A lone cysteine, set in a loop beside a proline, marked the binding site on the target, a TusA family sulfurtransferase from the TACK group. Nearby helices contributed hydrophobic and charged side chains.

Target sequence: MDIEKLDVRGKMCPLPVAFTKRKLDAMASGQLLEVTGEGELEFDNVQRWVKNQGHEVVEASRSGGEFKVLVKKR

Starting minibinder, 72 residues: DEKERLERLIQAIIRAFPRIQQRYYRRRRANRNRGGSSGNAPPDEPIDDEAYDAMRERMLEMLDRLLDAMED

The two are predicted to dock like this:
Amino acid sequence: MDIEKLDVRGKMCPLPVAFTKRKLDAMASGQLLEVTGEGELEFDNVQRWVKNQGHEVVEASRSGGEFKVLVKKR
Amino acid sequence: DEKERLERLIQAIIRAFPRIQQRYYRRRRANRNRGGSSGNAPPDEPIDDEAYDAMRERMLEMLDRLLDAMED
């Protein structure tokens, strides 16, 4: 399975979501994207935006101030 | 020049939006504490998740167009 990866650690809002959008726009339906970032607010922001766009949040986790969100492009 | 103006607009978005987001989440937290608090400075404004989401979408669209324009 091809899992795309995007690292947005150190980026301030709204850049994590903006880069997630740009990455997903270049992907095909059904592909997986792993977003690595930091901060509670951005963890919520990425998930909310992804769901609002109709993508699937397959997994979401936080550890040590960082997060990973696994997104399946609709 | 055009690219410098685009870069300044991007920086202005980056400076402004985190404050708007922080205010939104602070208000969501305050609403969870209904019924006990009085006299403190919690916002009286109702929380409108849809309005916040719409504003975020507009900002992301603008940012995406600005980033595209800078790549060209």

Every structure and outcome here came from computation, and none was measured in a laboratory. Each mutant was built on the best design so far, called the baseline, and compared with it.

The first mutant, L63M, changed a leucine in the binder's second helix that lay against the target's Leu15 and Ala18. The complex was predicted to be about as stable as before, so leucine stayed. Methionine exchanged the target's Ala18 for Pro14, which binder Met59 also reached, apparently an even trade in hydrophobic contact.

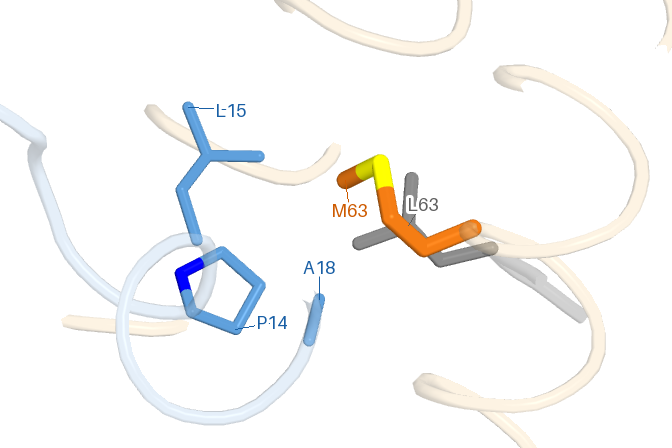
L63M beside target Pro14, Leu15 and Ala18, with the old side chain gray, the new one orange and target residues blue. Throughout, dashed lines are the polar contacts of just the one model drawn; a bond that most other predictions lack is treated as absent in the text.

D53L replaced an aspartate that hydrogen-bonded to the target's Asn52. Modelled binding stayed level, and the mutation was not kept. Leucine only grazed that asparagine, suggesting that the hydrogen bond had been worth little.

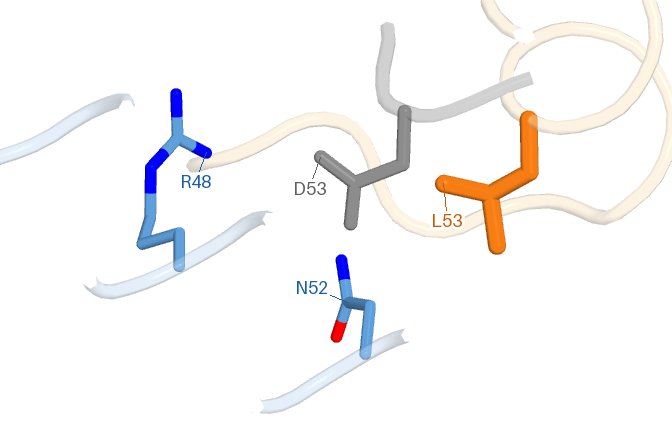
D53L near target Arg48 and Asn52.

D64Y removed an aspartate that formed salt bridges with the target's Lys21 and Arg22, close to its like-charged Asp25. This seemed to hurt predicted binding. The mutant could not be placed reliably, but a neutral ring was probably a poor substitute for an acid facing two positive charges.

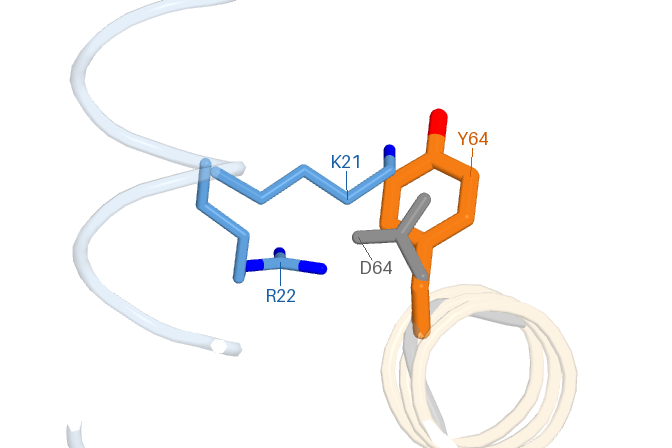
D64Y laid onto the baseline pose, with target Lys21 and Arg22.

D53L+E57I altered the aspartate bonded to the target's Asn52 and a glutamate hydrogen-bonded to its Trp49 and Gln53. With both in place, the binder was predicted to underperform the baseline. Its pose was uncertain. Since D53L alone had been neutral, suspicion fell on E57I or on losing both polar groups together.

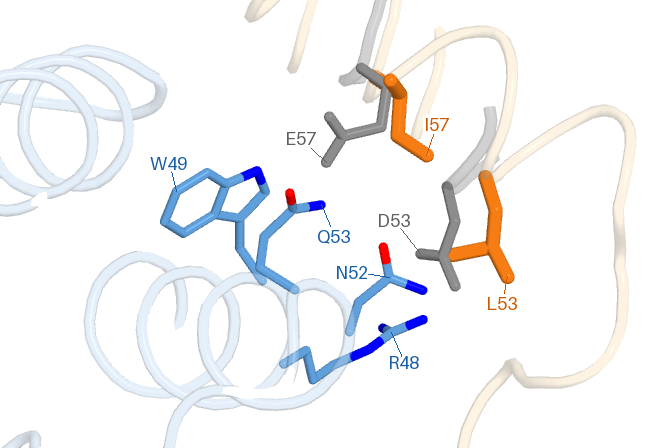
D53L+E57I with target Arg48, Trp49, Asn52 and Gln53.

Y25I+D68L replaced a loop tyrosine, which touched the target's Leu41 and hydrogen-bonded to its Asp44, and an aspartate paired with its Arg22. Calculations indicated that the pair disfavored complex formation. No dependable structure emerged, and either lost polar interaction could have been responsible.

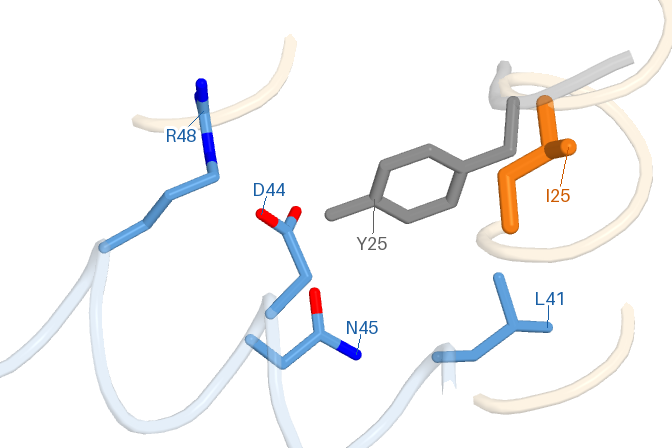
Y25I laid onto the baseline pose, with target Leu41, Asp44, Asn45 and Arg48.

Q21I+E57M exchanged a glutamine hydrogen-bonded to the target's Asn45 and the glutamate bonded to its Trp49 and Gln53. Computed binding weakened, leaving the starting design as the baseline. The new contacts were unresolved. Hydrophobic replacements plausibly left polar partners unsatisfied, though neither mutation was tested alone.

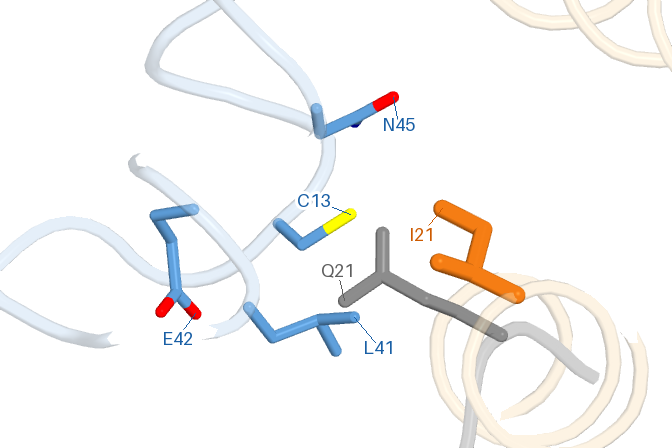
Q21I among target Cys13, Leu41, Glu42 and Asn45.

R56L changed an arginine that hydrogen-bonded to the target's Asn45 and rested on its Trp49, close to its Arg48. The complex was predicted to be more stable, and this mutant became the baseline. Leucine kept the tryptophan contact, binder Tyr52 bonded to target Asn45, and binder Asp49 and Tyr52 engaged target Arg48. Removing the repulsion between arginines probably let this region settle.

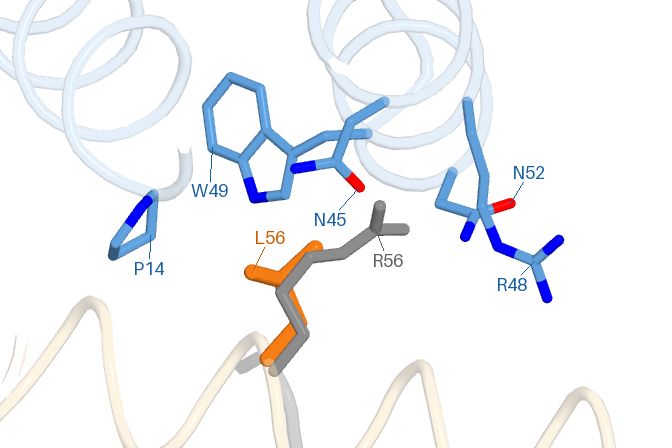
R56L with target Pro14, Asn45, Arg48, Trp49 and Asn52.

L60V shortened a leucine nestled against the target's Val17, Ala18 and Trp49. Predicted binding rose, and the mutation was kept. Valine held the first two contacts and met target Lys21 instead of the tryptophan. Binder Ile13 reached target Pro14, although binder Glu57 lost its bond to target Trp49. The smaller side chain may have let the helices seat better.

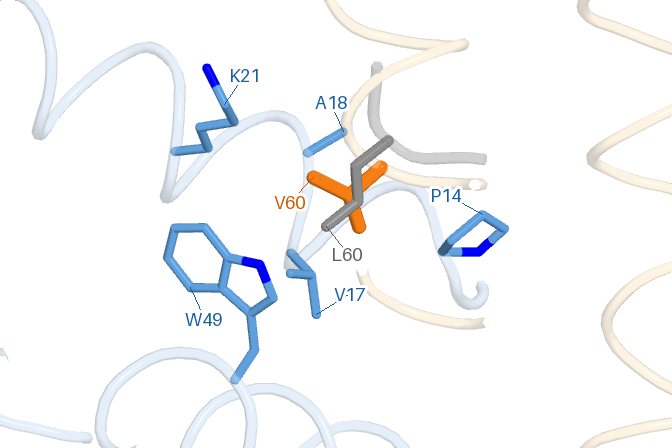
L60V among target Val17, Ala18, Lys21 and Trp49.

D49P replaced an aspartate early in the second helix that now only brushed the target's Arg48. It seemed to help modelled binding and was carried forward. Proline hardly touched that arginine either, but the binder's loop now did, through a salt bridge from Glu45 and packing from Pro46, while binder Tyr24 let go of it. Proline's rigid backbone may have helped position the loop.

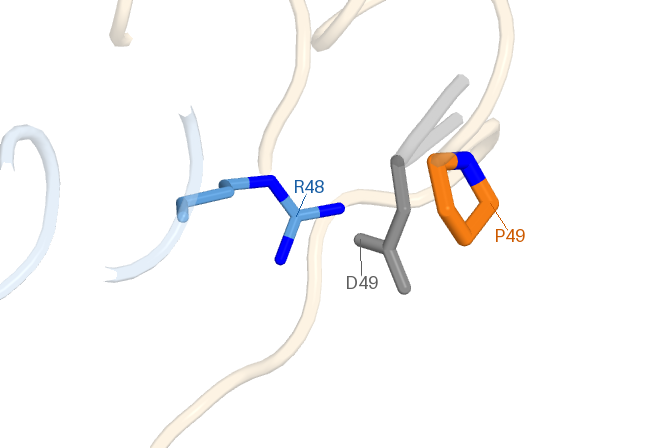
D49P near target Arg48.

F17L changed a phenylalanine in the first helix that covered the target's Cys13 and Pro14. With leucine in place, the binder was predicted to fall far short of the baseline. Leucine touched the same residues, while binder Leu56 lost target Trp49. The contacts did not explain so large a drop, although a broad aromatic face may have fitted this loop better.

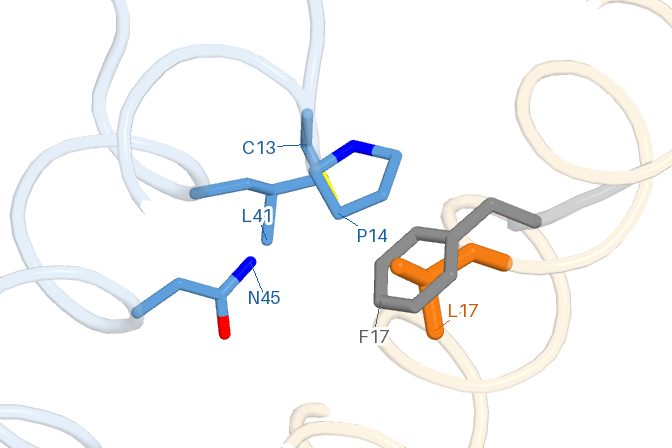
F17L with target Cys13, Pro14, Leu41 and Asn45.

E57Q+D68T neutralized a glutamate that now skimmed the target's Trp49, Asn52 and Gln53, and the aspartate salt-bridged to its Arg22. Calculations indicated that the pair favored complex formation, so both entered the baseline. Gln57 of the binder hydrogen-bonded to target Trp49 and Gln53, and its Thr68 to target Arg22. Unlike the earlier hydrophobic replacements, both kept polar groups, which probably mattered, though their contributions could not be separated.

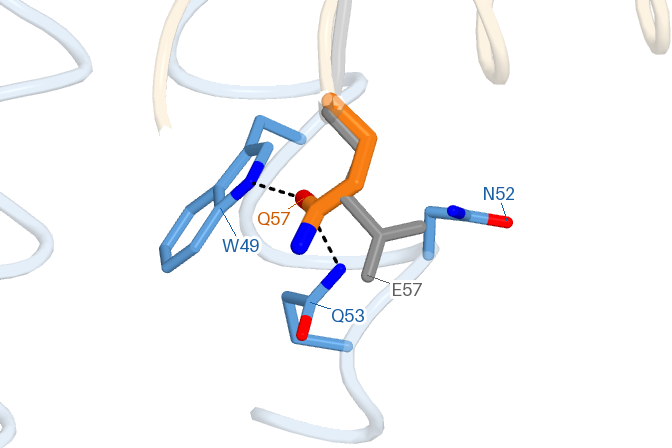
E57Q beside target Trp49, Asn52 and Gln53.

D64T replaced the aspartate bridging the target's Lys21 and Arg22 with a small polar residue. Predicted binding weakened. Threonine still touched both but formed no salt bridges, and the hydrogen bonds from binder Gln57 and Thr68 disappeared. Together with D64Y, this suggested that the position needed negative charge, despite the target's nearby Asp25.

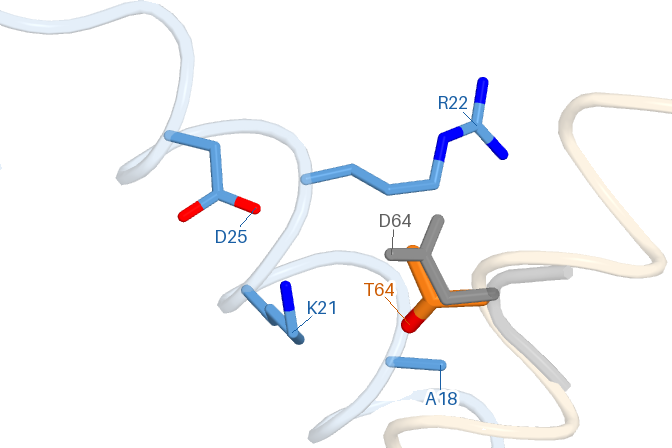
D64T with target Ala18, Lys21, Arg22 and Asp25.

A41L+L63K changed a loop alanine with no lasting target contact and the leucine now lying on the target's Pro14, Leu15 and Ala18. The complex was predicted to be far less stable, and the pair was discarded. No trustworthy pose resulted. Burying a charge in a hydrophobic patch was the likelier cause, although A41L could not be cleared.

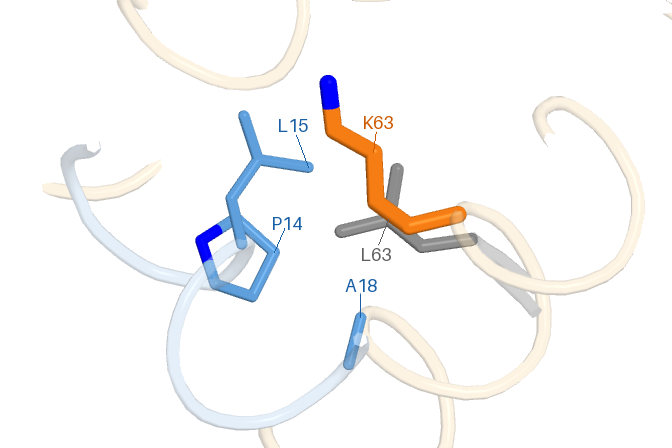
L63K facing target Pro14, Leu15 and Ala18.

M59H+L63I altered a methionine that scarcely reached the target's Pro14, along with that same leucine. Computed binding rose, and both mutations were kept. Histidine settled against the proline, while isoleucine preserved the leucine's contacts. Added ring contact or a better fit of the branched side chain could each have explained the gain.

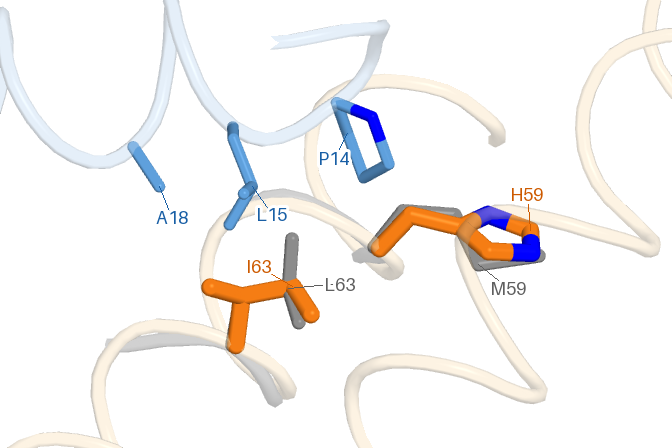
M59H+L63I with target Pro14, Leu15 and Ala18.

I14Q+I63L replaced a first-helix isoleucine touching the target's Met12 and Leu15, and reverted the isoleucine on its Pro14, Leu15 and Ala18. The pair seemed to hurt predicted binding severely. Leucine kept those three partners, but glutamine lost target Met12, and binder Glu45 and Pro46 released target Arg48. Either mutation might have contributed.

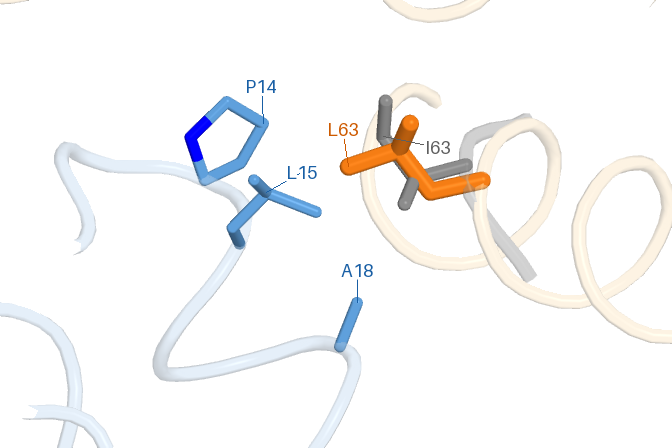
I63L beside target Pro14, Leu15 and Ala18.

I14Q alone changed only the isoleucine against the target's Met12 and Leu15. With it in place, the binder was predicted to underperform the baseline, though less severely than with the pair. Glutamine again lost the methionine, and binder Ile63 slipped off target Pro14. This suggested that binder position 14 needed a hydrophobic side chain, and that isoleucine suited position 63 better than leucine, at least alongside I14Q.

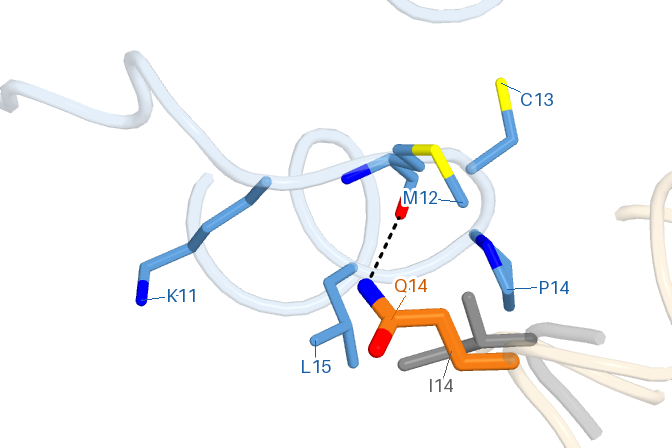
I14Q along target Lys11, Met12, Cys13, Pro14 and Leu15.

The best design therefore carried D49P+R56L+E57Q+M59H+L60V+L63I+D68T. It was predicted to bind far better than the starting design, with a confidently modelled interface.

Final sequence: DEKERLERLIQAIIRAFPRIQQRYYRRRRANRNRGGSSGNAPPDEPIDPEAYDAMLQRHVEMIDRLLTAMED

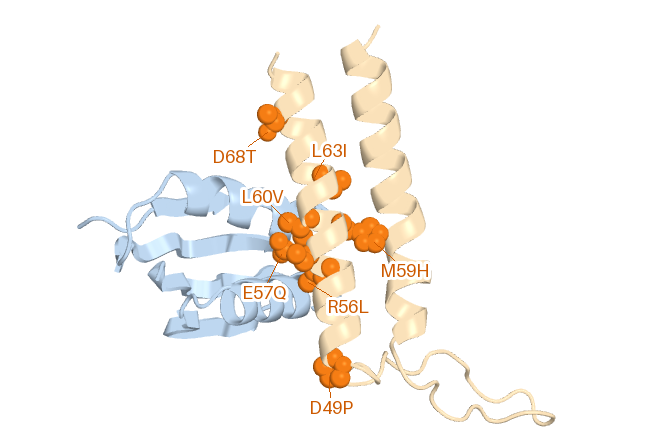
The whole final complex, with the target pale blue, the binder pale orange and side chains that differ from the start as orange spheres.

Overall, the predictions favored hydrophobic cover for the target's stretch from Met12 to Ala18. The binder supplied it through Ile13, Ile14, an aromatic Phe17, a compact Val60 and a branched Ile63, with His59 alongside. Near the target's Arg48, they favored leucine over arginine at binder position 56, and proline at 49, with the binder's Glu45 and Asp53 providing opposite charge and its Tyr52 bonding to target Asn45.

The target's Lys21 and Arg22 were best met by an acid at binder position 64, supported at the arginine by binder Thr68 and Glu71. Its Trp49 and Gln53 suited a hydrogen-bonding partner such as binder Gln57. The predictions argued against giving up the ring at binder position 17, neutralizing 64 or making 14 polar. Less certainly, because those mutations came in pairs, they also disfavored a charge at 63 and purely hydrophobic side chains at 21, 25, 57 and 68.